Fitting a nanobody to ribosomal protein uL23

The site on uL23, a protein of the large ribosomal subunit, posed a problem of mixed chemistry. Hydrophobic side chains lay in a loop among acidic ones, and a largely polar helix stood nearby. A binder had to cover the nonpolar surface without stranding charged groups away from water.

Target sequence: MSKRVLIRPYVTEKTTQQMQEGKYSFMCGLDATKTEIRRAVEHRYDGVEVEDVRTQVVPGKRRRQFRDGNMIEGRTSGFKKAIVDLDPDGEQIDFFEGI

Starting nanobody: QVQLQESGGGLVQAGGSLRLSCAASGRTFSIFNMGWFRQAPGKEREFVTAILRIGGRTNYADSVKGRFTISRDNAKNTAYLQMNSLKPEDTAVYYCAGVATTPSPSGGLEYYWGQGTQVTVSS

This is the structural model for those sequences.
């Protein structure tokens, strides 16, 4: 039952532009704390120094289906988005670690 | 969509130098972080170096710092690895890699690999 802290990089047009400023976004587990995220990033990416972590919960999407003639409504799992600011004088993330 | 092709490998004596090239085709080169990996006989593939698409920032494995230099020329769609002060331990197949950091609906990154070029450093 290990806790998933960092799931994967979260890449959009906005987050791609933020990388120019040393800001990196990740999809994280819903119960990941800012402290855990800082630790996980510094462990995963040798040499980086995290200056700040900001988080936002992204709620799951509604899903509908019919079963036995009834409407059944559910929700997909949400995730926590983290924006991680790195020390601009330190190493940056190239996304080649662990591949 | 994207093809990466390495060149410049070969046989060289210890202490010598080689320059590897990685030519990219198919997509705008400037959207890629570029990197080099190597795999020696009997070992797992290891990271050597990377150059980011933005700012020309570089990362190096400790084993090659001060001896290897990565660079890129976006006008020629080519990344380079200058290898100086070569050691027998540097003998490996060297692979060029690219990662496009463009948006994806799934939020994942797209990785591309070359076929590899052999570098052999004799004592």
């Amino acid at each position: 039952m290990s806790k998933r802290v960092l799931i994967r990089p979260y890449v959009t047009e906005k987050t791609t532009q933020q990388m120019q400023e040393g800001k990196y976004s990740f999809m994280c587990g819903l119960d990941a704390t800012k402290t855990e995220i800082r630790r996980a990033v510094e462990h995963r990416y040798d040499g980086v120094e995290v200056e700040d972590v900001r988080t936002q919960v992204v709620p799951g999407k509604r899903r509908r289906q019919f079963r036995d003639g009834n409407m059944i409504e559910g929700r997909t799992s949400g995730f926590k988005k983290a924006i991680v600011d790195l020390d601009p004088d330190g190493e940056q993330i190239d996304f080649f670690e662990g591949i | 969509q994207v093809q990466l092709q390495e060149s410049g490998g070969g046989l060289v004596q210890a202490g010598g130098s080689l320059r590897l090239s990685c030519a990219a085709s198919g997509r705008t080169f400037s959207i890629f972080n570029m990197g080099w990996f190597r795999q020696a006989p009997g070992k797992e593939r290891e990271f050597v170096t990377a150059i980011l698409r933005i700012g020309g920032r570089t990362n190096y494995a400790d084993s090659v710092k001060g001896r290897f230099t990565i660079s890129r020329d976006n006008a020629k769609n080519t990344a380079y690895l200058q290898m100086n002060s070569l050691k027998p331990e540097d003998t490996a197949v060297y692979y060029c890699a690219g990662v496009a950091t463009t948006p994806s609906p799934s939020g994942g990154l797209e990785y591309y690999w070359g076929q590899g070029t052999q570098v052999t450093v004799s004592s």

All structures and binding outcomes described here came from computation, and none was measured. Numbering runs sequentially along each chain, without an antibody scheme, and every change was made in the binder.

At the start, binder F37, F47, A50, A97, V99 and Y111 surrounded target F96, while binder F37, Y111 and W113 covered target I99. Binder N33 and N59 hydrogen-bonded to the same loop. This nanobody served as the first working design, the one from which candidates were made and against which they were judged.

The first candidate, G35I in CDR1 with P103L in CDR3, was predicted to bind far more weakly. Binder G35 had grazed target F96, and the proline had grazed target V11 and T12. No reliable pose emerged afterward. Isoleucine may have crowded the phenylalanine, but neither change was tested alone.

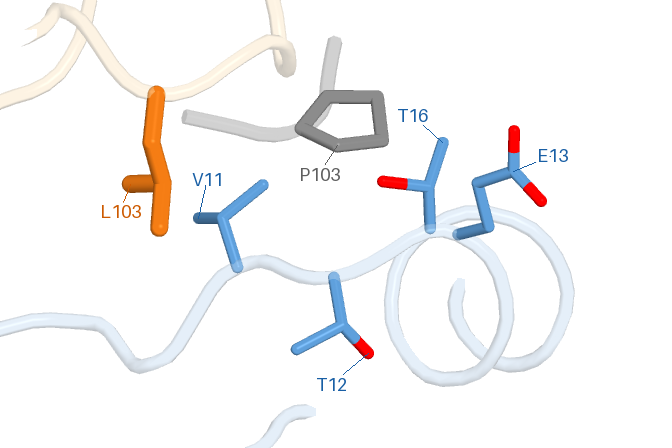
P103L overlaid on the earlier pose, with the old side chain gray, the new one orange, and target V11, T12, E13 and T16 blue. Here and below, any dashes link polar atoms that lie close in one sampled model; the description keeps to bonds found in a majority of the models.

Pairing R57Y in CDR2 with S106K in CDR3 left predicted affinity about the same. The lysine formed a salt bridge with target E21 in place of a backbone hydrogen bond to target R8. The tyrosine lost the arginine's hold on target P88 and Q92. Gain and loss may have cancelled, and neither change was kept.

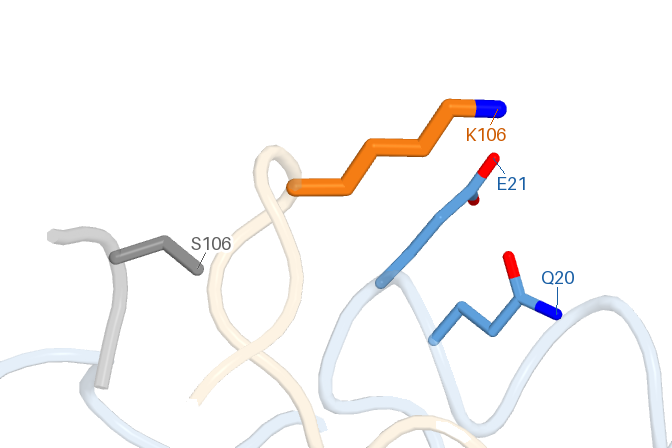
S106K beside target Q20 and E21, with the old binder overlaid on the new pose.

A50E in CDR2 was computed to be highly unfavorable. The alanine had rested against target D94 and F96, and the variant could not be placed with confidence. A larger, negative side chain probably suited neither the neighboring carboxylate nor the aromatic ring.

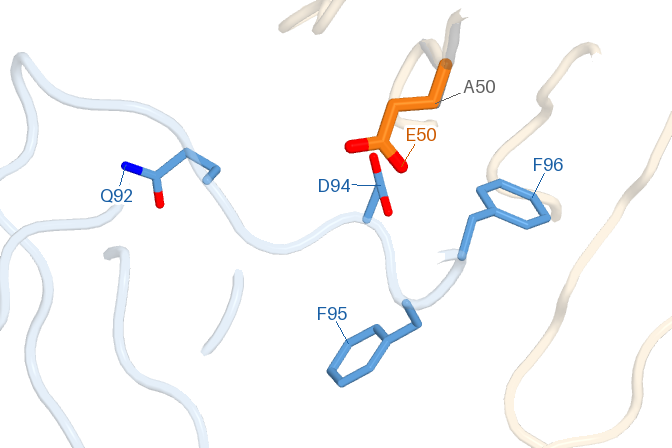
A50E overlaid on the earlier pose, near target D94, F95 and F96.

Predicted affinity also fell sharply with N59D in CDR2. The asparagine had hydrogen-bonded to target D94 and the backbone of target Q92. Aspartate has nearly the same shape but lacks the amide's hydrogen-bond donor and would repel D94, which may explain why no dependable pose remained.

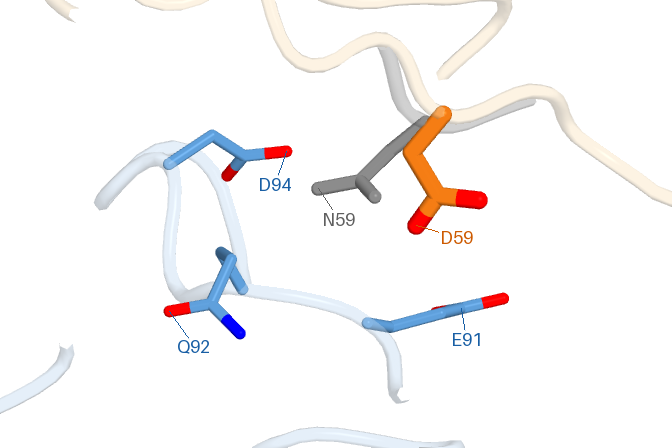
N59D overlaid on the earlier pose, near target E91, Q92 and D94.

The CDR3 pair T102M and P103Y greatly underperformed in silico. The original residues had only brushed the target around V11 and T12. Larger ones may have disturbed the binder's loop, but the complex was too uncertain to show a cause.

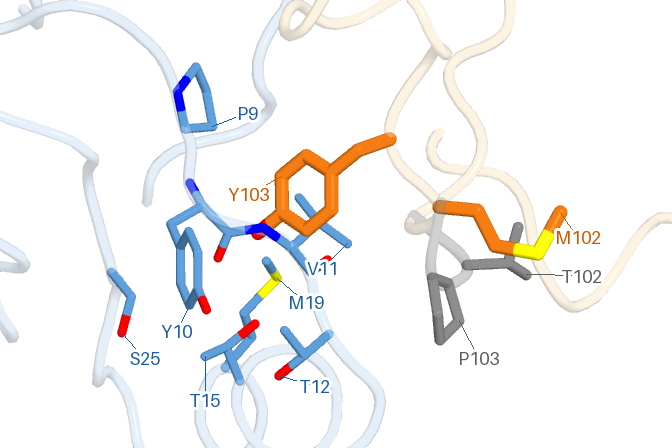
T102M and P103Y overlaid on the earlier pose, near target P9, Y10, V11 and T12.

With I54A in CDR2, predicted affinity rose. Both side chains lay against target Q20, so the contacts did not explain the gain, although a methyl group may have been easier to accommodate beside this polar helix residue. The candidate became the working design.

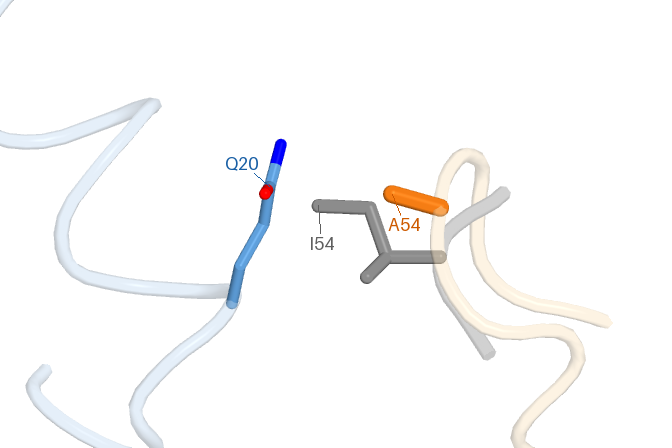
I54A beside target Q20.

The next candidate combined N33Q in CDR1, R53Y in CDR2 and L109E in CDR3, and was expected to be a stronger binder. The longer glutamine hydrogen-bonded to target D94 and the F95 backbone while lying against target F95 and F96. The tyrosine covered target T16 and Q20, where arginine had hardly reached the helix. The glutamate kept target V11 but gave up P9 and F95, and binder F32 gained contact with target V11, T16 and M19. All three changes were carried forward, with no way to divide the credit.

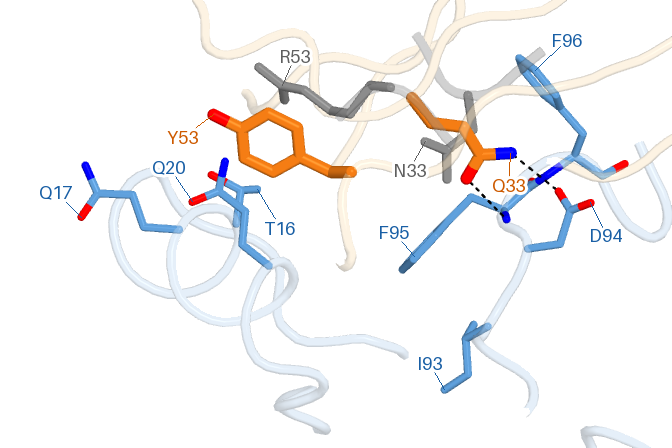
N33Q and R53Y with target T16, Q20, D94, F95 and F96.

Together, F29Y in CDR1, Y53T and S106W were computed to be strongly unfavorable. Threonine lost the ring's packing against target T16 and Q20, and the new tyrosine found no lasting partner. The tryptophan only skimmed target S77 and G78, with the bond to target R8 gone. Any of these could have contributed.

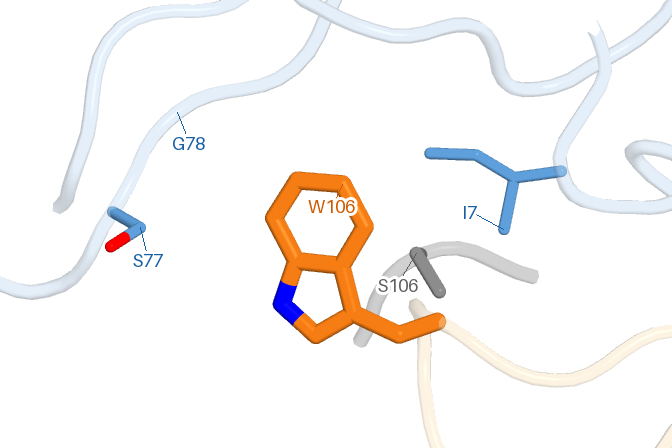
S106W near target I7, S77 and G78, with the old binder overlaid on the new pose.

A candidate with F32Y in CDR1 and R57K was predicted to bind more weakly. The tyrosine still met target V11, T16, M19 and F95, and the lysine kept a hydrogen bond to the target D89 backbone, though binder E109 parted from target V11. The contacts explained little, but a hydroxyl among mostly nonpolar neighbors may have been costly.

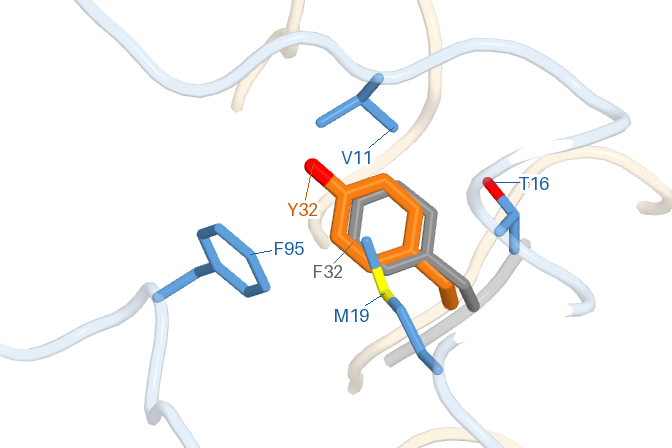
F32Y among target V11, T16, M19 and F95.

Y53R with S106G caused a large fall in predicted affinity. The tyrosine had covered target T16 and Q20, and the serine's backbone had bonded to target R8. No trustworthy pose survived, perhaps because the ring was lost or because glycine loosened CDR3.

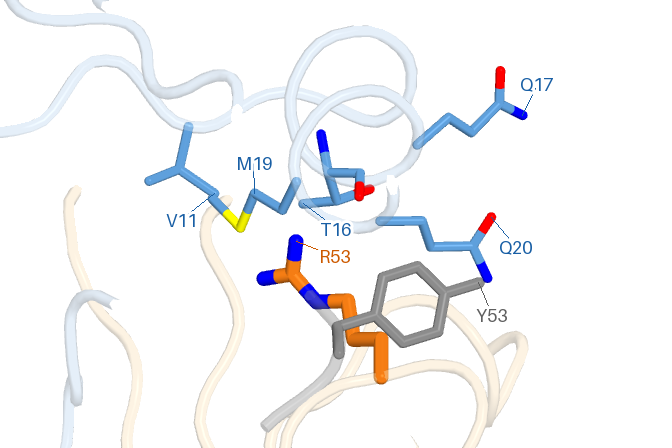
Y53R overlaid on the earlier pose, near target T16, M19 and Q20.

The combination of S30K in CDR1, Q33L and A54Y was expected to give a much weaker binder. The nanobody adopted a different pose, with the lysine in a salt bridge to target E13 and the tyrosine hydrogen-bonded to target E13 and Q17. Leucine touched target F96 and I99 but could not reproduce glutamine's hydrogen bonds. The new polar contacts apparently did not make up for the lost arrangement.

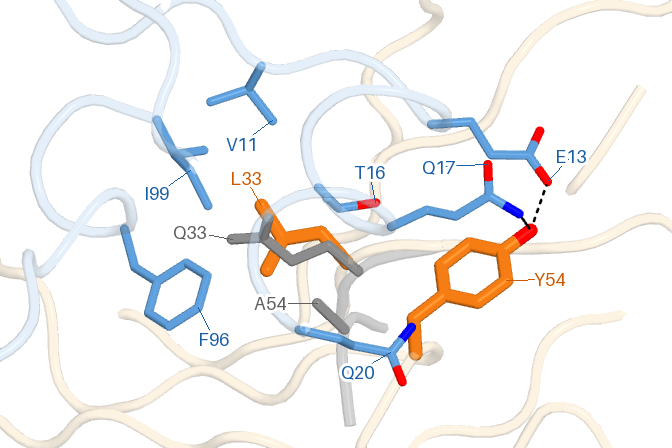
A54Y and Q33L with target E13, Q17, F96 and I99, the old binder overlaid on the new pose.

Y53N with G55Y, both in CDR2, outperformed the working design in silico. Where glycine had scarcely met target Q20, tyrosine lay across target E21, G22, P88 and Q92 and hydrogen-bonded to the E21 backbone. The asparagine bonded to the target T16 backbone and touched M19. Binder R27 gained a salt bridge with target E13, and binder Q33 traded its bond to target D94 for one to the I93 backbone. A ring spanning helix and loop plausibly helped, but the changes were not separated. Both entered the working design.

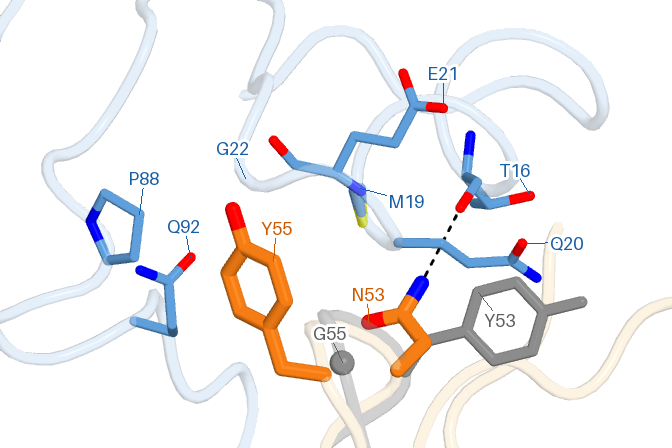
Y53N and G55Y with target T16, M19, E21, G22, P88 and Q92.

Predicted affinity fell with the CDR3 changes G98R, T101I and E109Y. Arginine, like glycine, only grazed target F96, isoleucine kept the threonine's partners, and tyrosine added packing against target P9 and F95. However, binder R27 lost its salt bridge and binder N53 left the helix, which may have outweighed the added packing.

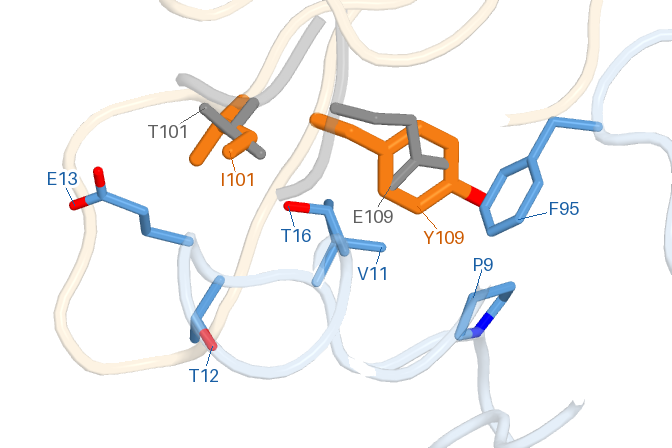
T101I and E109Y with target P9, V11, T12, E13, T16 and F95.

On its own, A54G was computed to be very unfavorable. The alanine's contact with target Q92 vanished, as did that of binder L52, along with binder R27's salt bridge. Since alanine had also been favored over isoleucine, the position seemed to suit a small side chain that supplied some packing without glycine's flexibility.

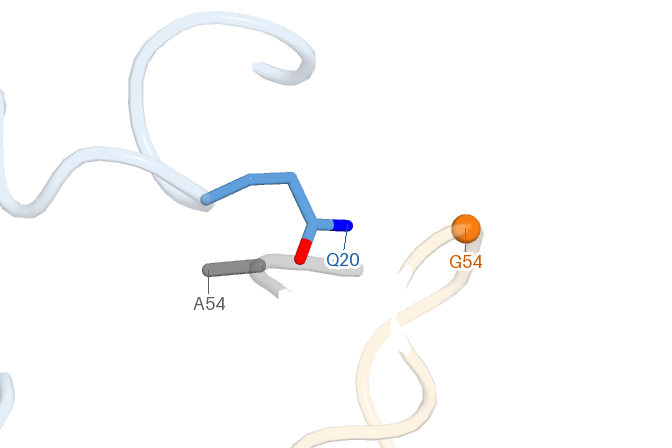
A54G near target Q20, with the old binder overlaid on the new pose.

The candidate carrying L52S in CDR2 and V99L in CDR3 underperformed by a wide margin in silico. Binder L52 had lain against target Q92 and D94, and binder V99 against target F96. With no convincing pose to inspect, lost packing at the first position and crowding at the second both remained possible.

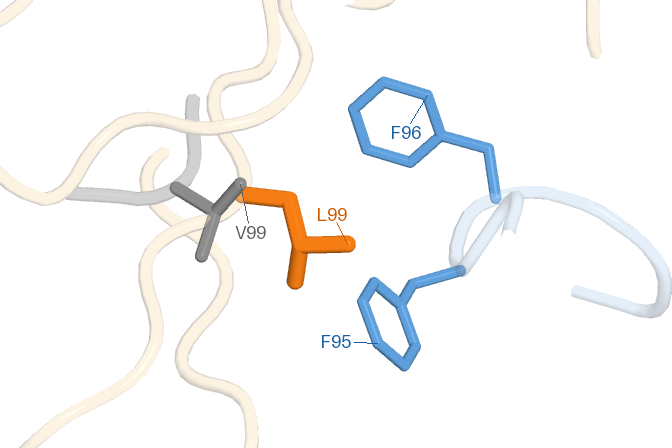
V99L beside target F95 and F96.

With Q33Y, the nanobody was predicted to bind much more weakly. Tyrosine still touched target F95 and F96 and bonded to target D94, but the hydrogen bonds to the target I93 and F95 backbone disappeared and the pose shifted. A flexible amide probably fitted this stretch of backbone better than a rigid ring.

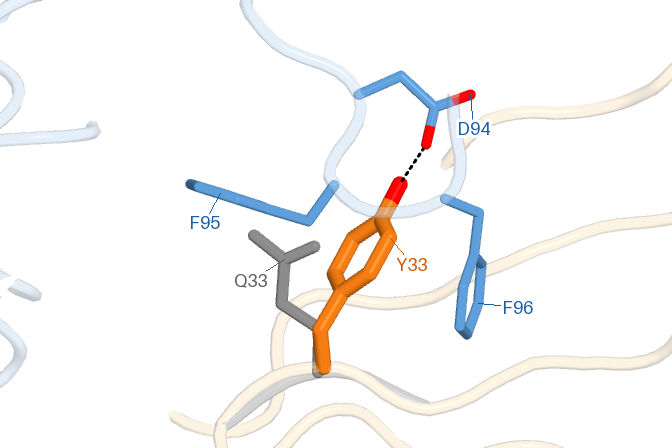
Q33Y with target D94, F95 and F96, the old binder overlaid on the new pose.

Predicted affinity dropped steeply with N53S and N59G. The first asparagine had held target T16 and M19, and the second had bonded to target D94. Neither replacement kept a stable contact, presumably for lack of reach, and their separate costs were unknown.

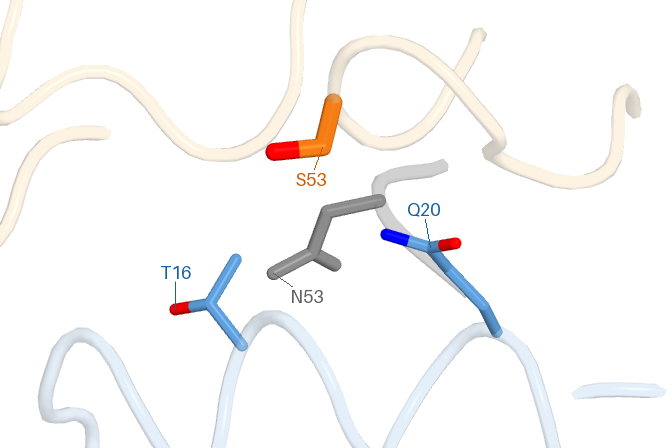
N53S near target T16 and Q20, with the old binder overlaid on the new pose.

G108W in CDR3 was computed to be roughly neutral. Tryptophan leaned on target R8, while the glycine's backbone hydrogen bond with target V11 passed to binder G107. The loop seemed to absorb the bulk by rearranging, and the change was not kept.

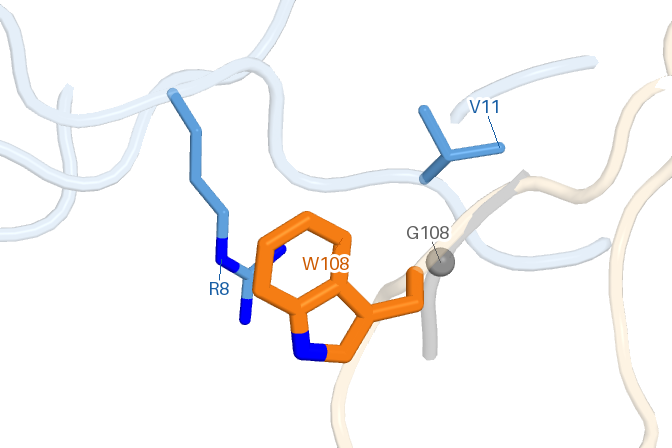
G108W beside target R8 and V11.

The G98E candidate was expected to be a far weaker binder. Glutamate, like glycine, made only glancing contact with target F96, but the pose moved. Binder F32 lost target M19 and F95, and binder R27 lost its salt bridge. As arginine here had also belonged to an unfavorable candidate, there may have been little room for a long side chain of either charge.

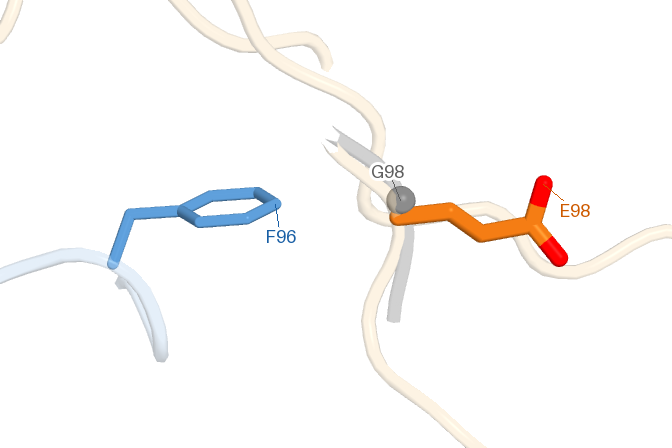
G98E near target F96, with the old binder overlaid on the new pose.

The best design overall was therefore the working design carrying N33Q, R53N, I54A, G55Y and L109E. It was predicted to bind far more tightly than the starting nanobody, and its interface was modelled with confidence.

Final sequence: QVQLQESGGGLVQAGGSLRLSCAASGRTFSIFQMGWFRQAPGKEREFVTAILNAYGRTNYADSVKGRFTISRDNAKNTAYLQMNSLKPEDTAVYYCAGVATTPSPSGGEEYYWGQGTQVTVSS

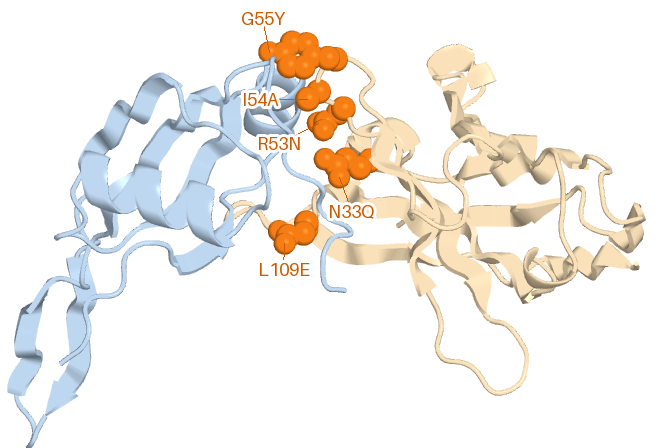
The final complex, with the target pale blue, the binder pale orange and the side chains that differ from the start as orange spheres.

The predictions favored a binder that enclosed target F95, F96 and I99 with aromatic and aliphatic side chains, supplied by binder F32, F37, F47, A50, A97, V99, Y111 and W113. Around that core they favored neutral amides able to donate hydrogen bonds: binder Q33 facing the target loop's backbone, N59 facing target D94, and N53 facing the target helix. In CDR2, the preferred arrangement set L52, a small A54 and R57 against target Q92, with an aromatic Y55 spanning helix and loop. At the edge, binder R27 paired with target E13, and the CDR3 backbone bonded to target V11.

The clearest things to avoid, each predicted from a single change, were an acidic side chain at binder position 50, 59 or 98, tyrosine at 33 and glycine at 54. Combined changes argued less directly against added bulk at binder positions 35, 99, 102 and 103, and against shortening 52 or 53 to serine. Candidates that gained a salt bridge or extra packing while giving up established contacts were generally no better in silico.